Target, an alpha-amylase from Gordonia (possibly a single domain of it): MQPNINGHRDEGDSSPPSSPGGTIRGDIRRADGSAIADATVTVIDPNGRQAARSVGNPDGTFVIRVAAGGHYVLVVSANGHEPSAVTVAVGSSPVDVEVTLSSMAALGGVVTTSATGEPVAKATVAVADRTGQVTATAVTSADGRWDVSGLSGGTYTVIVTASGCDPVAETVTIDGTAAATIDVVLRTAAELGGVITDGTAADGSPVAHSQVALLDDAGEMAASALTDEHGRYLFANLAPGDYTVIANGYAPVAATIDIEAGRVVTHEFVLGARGQA

Starting design, a minibinder of 74 residues: RSIIEEFEEVVQRLESRDVERVRVRRIELQPFRNGGMRPYYVILIRLKDGRLLPFVVDEEELREILERLRKLLR

Co-folded model of the target and the binder:
């Protein structure tokens, strides 16, 4: 037997309404407060029937009349957003309602290093809105890819950090209806530098404007530099690995240096005359 | 002490089984206070224990040590 049939559930609607119709006014916004244009508002009466339907204004506002007082459900939808439903009670005064929709937009990309172009795994990605609040986070996969979803349209700052790399912040604007892509390039924080001095000089004067070559462990040229007026050289943004640094002189001199991510390594050269060449 | 003497001192302590690989790369450098770019050869000896040993030689020096380099590659 069916115990829940008190059952005409709609008995109030078969009677003439006891109250006149009314007006529903409202705003449709994203979580960041921005207006959602051209949302569809569908008004459902207590019997589950559509009582009214409207498309909102470009500023996110809407006005809808219904023929009878009572409780209604507003179903609000917009392209690129999850639908939302709210209940309103309509009486003799206009009722005001604010509806917030969640975005279904996605944002993603690839993180690589400028030193090698290789993907960066385990980088942390934070997505902040225009107020600086972090609204989403991700961690890059082995191929350097990441994504987040549920973003409203708007302008965001994408902040990427990884061990041994300088952080990067970039802005992106998304329209809230489609996936967007932003690829980020990180620079490693590892550095190698030092001073080159002339060991044949009584005071060890600096060797200015001298060539310094940096080779990777395969022997390929990774970088080159000239010493400054104080004999200083610097290689920045180095990928981890073994390097060979070659300082120019009467005869070139070389040293091998192991670079770890995030390390600043100092290596100094004291040059002397080559015995013969 | 010459680069040849440094090379010999290091190599006499090595056997071919200690060596993972040897690479030779040609680079051009302008010697300190001399004119003209000149070729040099960078010899990189990677040992199985992880060490990387560099030697920078000119062409005549390379020829002097070439036979010894070949023995390391056996």
């Amino acid at each position: 037997m069916q115990p829940n049939i008190n059952g005409h559930r709609d008995e109030g609607d078969s009677s003439p309404p006891s109250s006149p119709g009314g007006t529903i006014r409202g705003d449709i916004r994203r979580a960041d407060g921005s207006a959602i244009a051209d949302a569809t508002v569908t008004v459902i009466d207590p019997n589950g029937r559509q009582a009214a339907r409207s498309v909102g204004n470009p500023d996110g506002t809407f006005v809808i009349r219904v023929a009878a007082g009572g409780h209604y459900v507003l179903v609000v939808s917009a392209n690129g957003h999850e639908p939302s439903a709210v209940t309103v009670a309509v009486g003799s005064s206009p009722v005001d309602v604010e509806v917030t929709l969640s975005s279904m937009a996605a944002l993603g990309g690839v993180v690589t290093t400028s030193a090698t172009g290789e993907p960066v795994a385990k980088a942390t990605v934070a997505v902040a809105d225009r107020t600086g609040q972090v609204t989403a986070t991700a961690v890059t996969s082995a191929d350097g890819r990441w994504d987040v979803s549920g973003l409203s349209g708007g302008t965001y700052t994408v902040i990427v950090t990884a061990s041994g790399c300088d952080p990067v912040a970039e802005t992106v604007t998304i329209d809230g209806t489609a996936a967007a892509t932003i690829d980020v390039v990180l620079r490693t924080a590892a550095e190698l530098g030092g001073v080159i001095t002339d060991g044949t000089a009584a005071d060890g004067s600096p060797v200015a404007h001298s060539q310094v070559a940096l080779l990777d462990d395969a022997g390929e040229m990774a970088a080159s530099a000239l010493t400054d007026e104080h004999g200083r050289y610097l290689f920045a943004n180095l990928a981890p690995g073994d390097y060979t640094v070659i300082a120019n002189g009467y005869a070139p001199v070389a040293a091998t240096i192991d670079i770890e991510a995030g390390r600043v390594v100092t290596h100094e050269f004291v040059l002397g005359a080559r015995g013969q060449a | 002490r010459s680069i040849i003497e440094e090379f010999e001192e290091v190599v006499q302590r090595l056997e071919s089984r200690d060596v993972e690989r040897v690479r030779v790369r040609r680079i051009e450098l302008q010697p300190f206070r001399n004119g003209g770019m000149r070729p040099y050869y960078v010899i990189l000896i990677r040992l199985k224990d992880g060490r990387l040993l560099p030697f920078v030689v000119d062409e005549e020096e390379l020829r002097e040590i070439l036979e010894r380099l070949r023995k390391l590659l056996r």

The site lay in the C-terminal part of the target, on a surface of strands and loops. It offered nonpolar side chains, notably V207, L215, I246 and P252, flanked by the acidic D198, D217, E220 and D242. The binder met it with three strands and the loop following the first of them. All structures and binding effects described here were computed, and none was measured.

## Trial 1: position 32

The first edit was F to I at binder position 32. In the starting design, which served as the initial reference, this loop residue rested against target V207, G249 and Y250 and shared a backbone hydrogen bond with G249.

The variant showed a large loss of predicted affinity. It could not be placed reliably on the target, which suggested that a shorter, branched side chain could not replace the broad face of the ring.

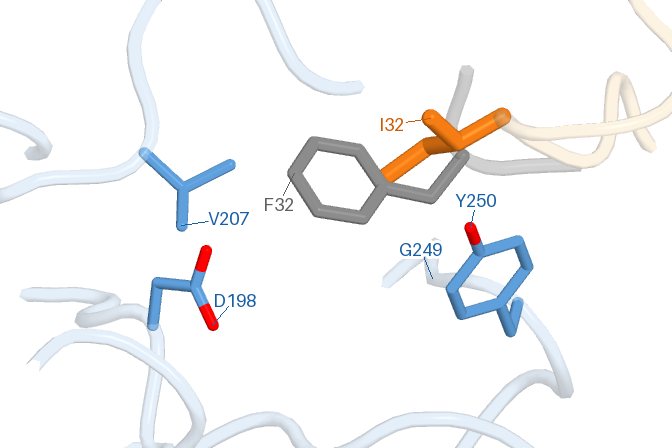
F to I at position 32, overlaid on the reference pose near target V207, G249 and Y250, with the old side chain gray, the new one orange and target residues blue. Each close-up shows one of several predicted models, with close polar atoms joined by dashes; a bond that most other predictions lack is treated as absent in the text.

## Trial 2: positions 52 and 54

Two edits were made in the binder's third strand, L to F at position 52 and P to R at position 54. L52 had touched target T256 and hydrogen-bonded to it through the backbone, while P54 lay against A254, A255 and T256.

Grafting the pair onto the reference greatly loosened its predicted grip. No dependable pose emerged. The larger side chains may have crowded the target's strand, although their effects could not be separated.

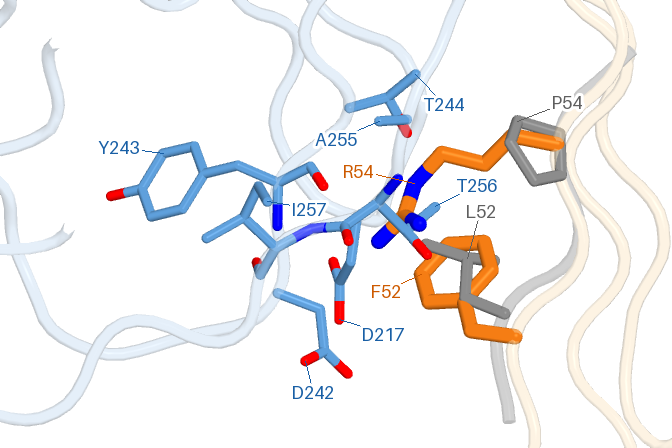
L to F at position 52 and P to R at position 54, overlaid on the reference pose near target D242, T244, A255 and T256.

## Trial 3: position 32

The edit F to Y at position 32 added a hydroxyl to the binder ring that lay against target V207, G249 and Y250.

The modelled interface was plausibly as stable as before, and the reference stood. Y32 preserved those contacts and the backbone bond to G249, and also reached L271. Since tyrosine was tolerated and isoleucine was not, the aromatic ring appeared to be the important feature.

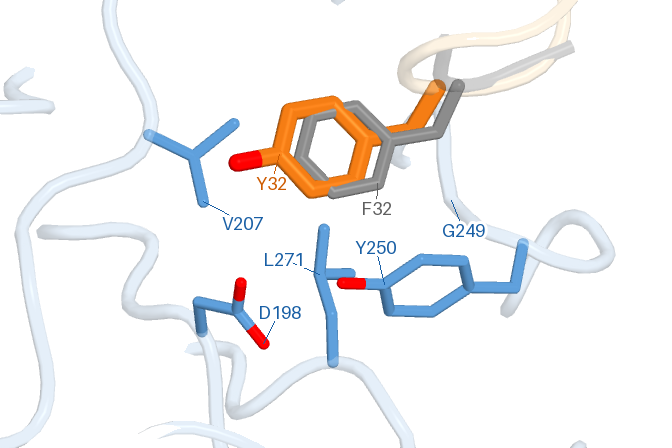
F to Y at position 32, with target V207, G249, Y250 and L271.

## Trial 4: position 61

In the binder's second helix, E to Q at position 61 removed a negative charge from a residue with no persistent target contact.

The net result was much poorer predicted binding, and the variant had no well-defined position on the target. The contacts did not explain this, though an effect on the binder's own fold was possible.

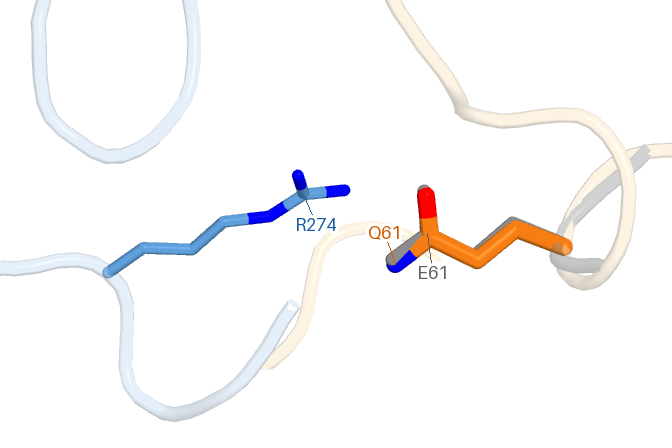
E to Q at position 61, overlaid on the reference pose with target R274.

## Trial 5: position 2

The edit S to D at position 2 introduced a negative charge near the binder's N-terminus. The serine had not engaged the target consistently.

Predicted affinity was about level with the reference, which was retained. D2 also formed no lasting contact, so the charge probably had little to act on.

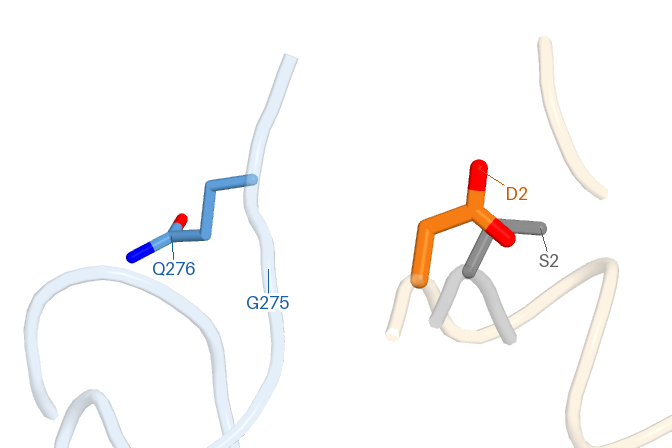
S to D at position 2, with target G275 and Q276.

## Trial 6: positions 29 and 30

This trial combined L to I at position 29 with Q to Y at position 30. In the binder's loop, L29 had rested on target Q211 and P252, and the backbone of Q30 had hydrogen-bonded to N248.

Together the edits sharply weakened the predicted hold on the target, leaving no trustworthy pose. Either the earlier branching of I29 or the bulk of Y30 might have disturbed the seating of the loop.

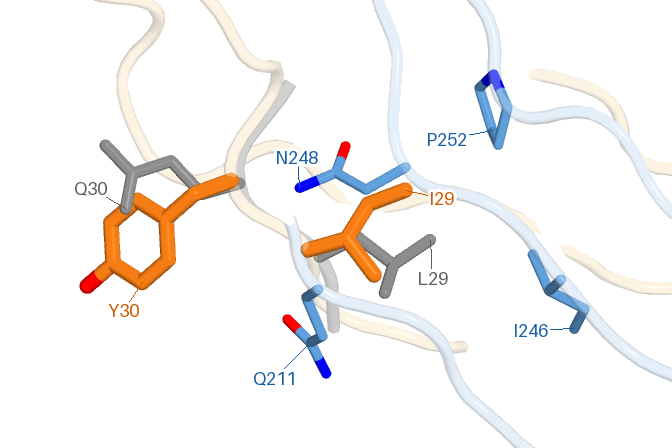
L to I at position 29 and Q to Y at position 30, with target Q211, I246, N248 and P252.

## Trial 7: position 42

The edit was V to F at position 42, in the binder's second strand, where the valine sat against target L215 and I246.

The resulting interface was predicted to be less stable, and its arrangement was uncertain. Phenylalanine suited these nonpolar partners chemically, so the likelier problem was a lack of room for its ring.

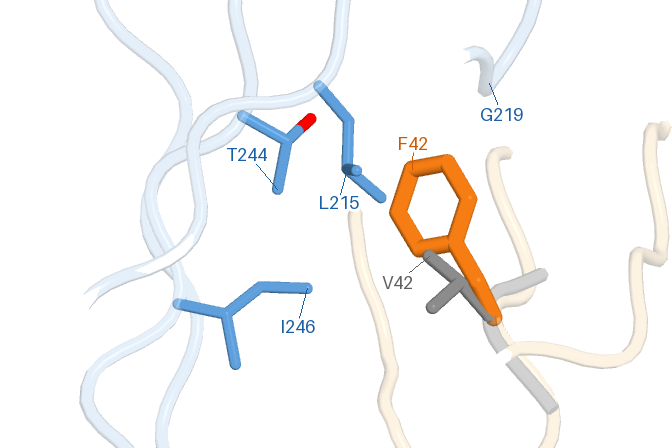
V to F at position 42, with target L215, G219, T244 and I246.

## Trial 8: position 54

The edit P to A at position 54 replaced the third-strand proline that lay against target A254, A255 and T256.

On balance, predicted binding improved, and this variant became the reference. A54 touched target T244, and binder V56 gained a contact with A254. Proline restricts the backbone and lacks an amide hydrogen, so alanine may have let the strand settle more naturally while adding no bulk.

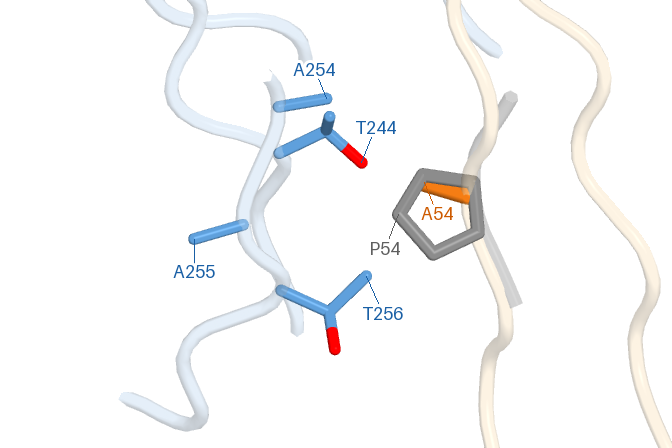
P to A at position 54, with target T244, A254, A255 and T256.

## Trial 9: positions 30 and 52

The reference, now carrying A54, received Q to I at position 30 and L to R at position 52. The backbone of Q30 had bonded to target N248, while L52 had met T256 through both packing and a backbone hydrogen bond.

The variant gained in predicted affinity, and both edits were carried forward. I30 kept the bond to N248 and added packing and a backbone bond with Q211. R52 retained the T256 contacts, lay along D242, hydrogen-bonded to the backbones of Y243 and I257, and formed a salt bridge with D258.

Elsewhere, binder R23 bonded to the backbone of target D217, L29 reached N248, and F32 reached S210 but lost its backbone bond to G249. A long, positive side chain plausibly suited the acidic surroundings of position 52, but this trial could not divide the gain between the edits.

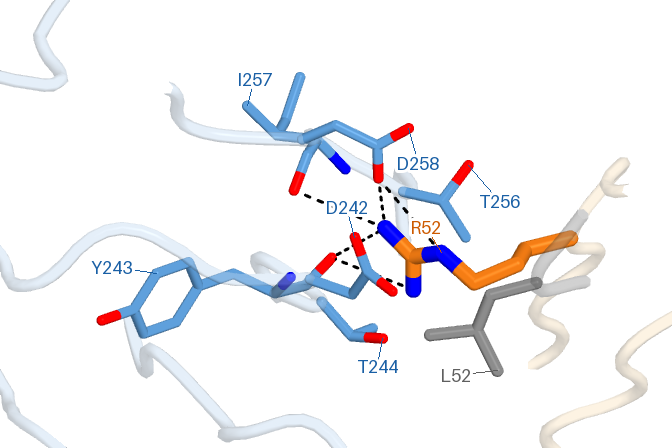
L to R at position 52, with target D242, Y243, T256, I257 and D258.

## Trial 10: positions 1 and 30

The edits were R to V at position 1 and I to V at position 30. Binder R1 had only grazed target R274, whereas I30 touched Q211 and made backbone bonds to Q211 and N248.

Adding these to the reference left its predicted grip essentially unchanged, and neither was kept. V30 reproduced the contacts of isoleucine, V1 brushed R274, G275 and Q276, and binder I3 came to rest on R274. The extra carbon of I30 seemed dispensable, unless the edits offset each other.

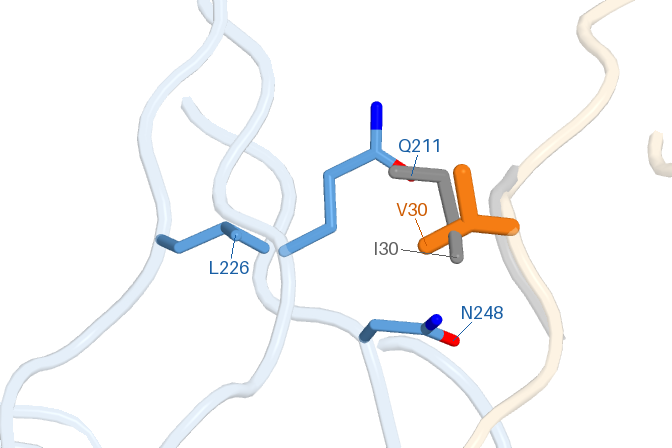
I to V at position 30, with target Q211, L226 and N248.

## Trial 11: positions 21 and 54

Here R to Q at position 21 accompanied A to Q at position 54. In the binder's first strand, R21 had formed a salt bridge with target D217, while A54 made only light contact with T244, A254 and T256.

The computed interface was far less stable. Q21 found no regular partner, although Q54 lay against T244 and hydrogen-bonded to T256. Binder R46 lost its salt bridge with D242, R52 lost its bond to the Y243 backbone, and R23 shifted from the backbone of D217 to that of A218. The missing charge, the added bulk or both could have unsettled this polar network.

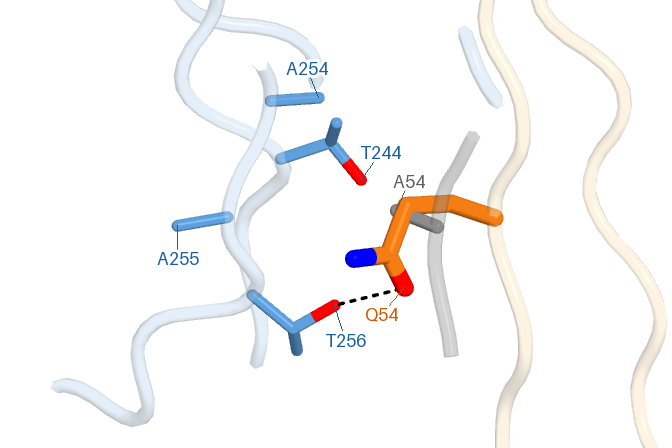
A to Q at position 54, with target T244, A254, A255 and T256.

## Trial 12: position 62

The edit L to N at position 62 made a residue of the binder's second helix polar. The leucine had no sustained contact with the target.

The upshot was poorer predicted binding. N62 likewise stayed clear of the target, so the contacts offered no explanation. Asparagine may have supported the helix or the binder's core less well.

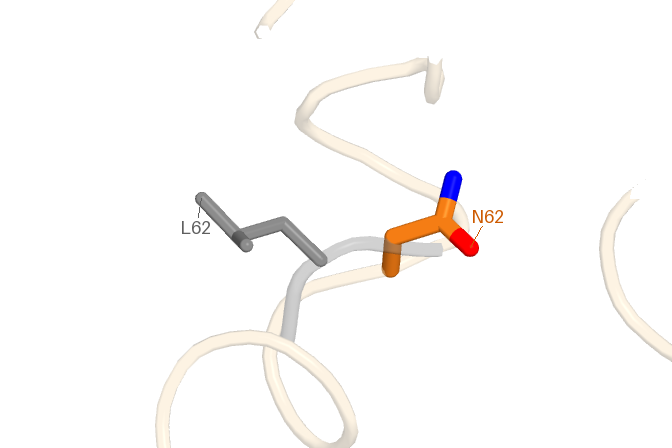
L to N at position 62, with no target residue close enough to be drawn.

## Trial 13: position 54

The edit A to Y at position 54 put an aromatic ring where the binder's alanine had skimmed target T244, A254 and T256.

Predicted affinity fell steeply, and no convincing pose was obtained. This single edit suggested that space here was tight, consistent with the losses in the paired trials containing R54 or Q54.

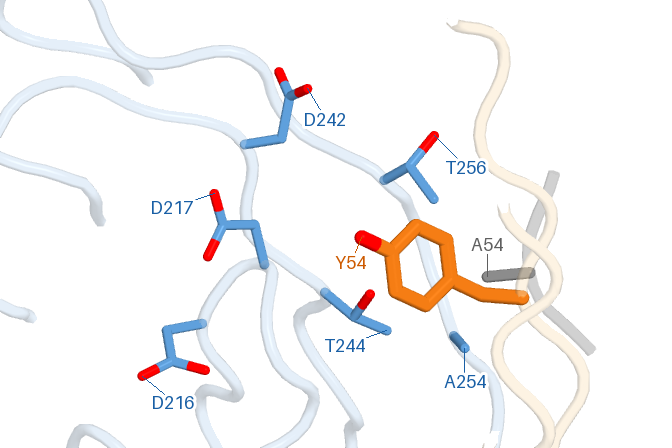
A to Y at position 54, overlaid on the reference pose near target D242, T244, A254 and T256.

## Trial 14: position 52

The edit was R to V at binder position 52. The arginine had engaged target D242, T256, D258 and the backbones of Y243 and I257.

Introducing valine loosened the predicted grip, and the reference was retained. V52 kept only the packing and backbone bond with T256. With no accompanying edit, this loss supported a contribution from the reach and charge of arginine.

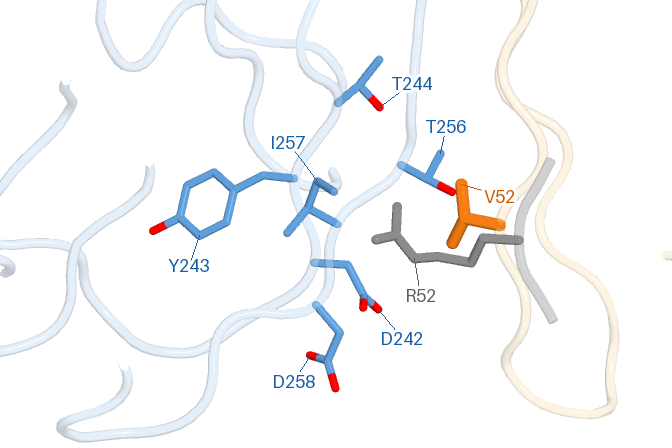
R to V at position 52, with target D242, Y243, T256, I257 and D258.

## The final design and the target's preferences

The best design came from trial 9 and carried Q to I at position 30, L to R at position 52 and P to A at position 54. It was predicted to bind far better than the start, with a confidently modelled interface.

Final sequence: RSIIEEFEEVVQRLESRDVERVRVRRIELIPFRNGGMRPYYVILIRLKDGRRLAFVVDEEELREILERLRKLLR

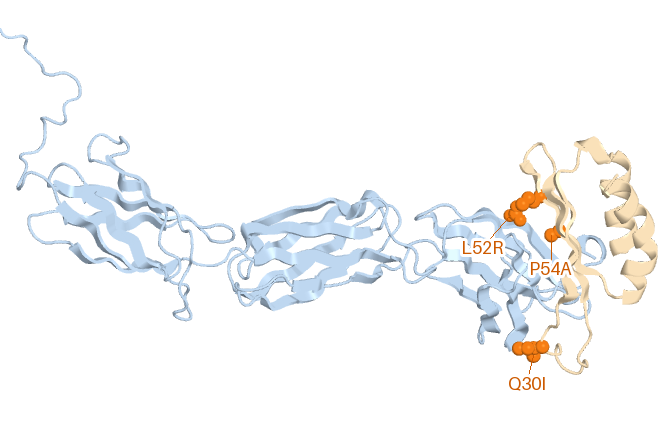
The final complex, with the target pale blue, the binder pale orange and the side chains that differ from the start as orange spheres.

The predictions favored compact nonpolar side chains at the center of the interface. Binder V42 met target L215 and I246, and A54 sat near T244, with L29, Y40, L44 and V56 completing the packing, although these last were never tested individually. In the loop, position 32 favored an aromatic ring, F or Y, against V207, G249 and Y250, and position 30 accommodated I or V beside Q211.

Around this center, the predictions favored positive side chains facing the target's acids. The clearest case was binder R52 with D258, while R21 with D217, R33 with D198 and R46 with D217 and D242 followed the same pattern in the model. They argued against bulky residues at positions 42 and 54, isoleucine at 32 and valine at 52. They also favored leaving E61 and L62 in place, even though neither held a steady contact with the target.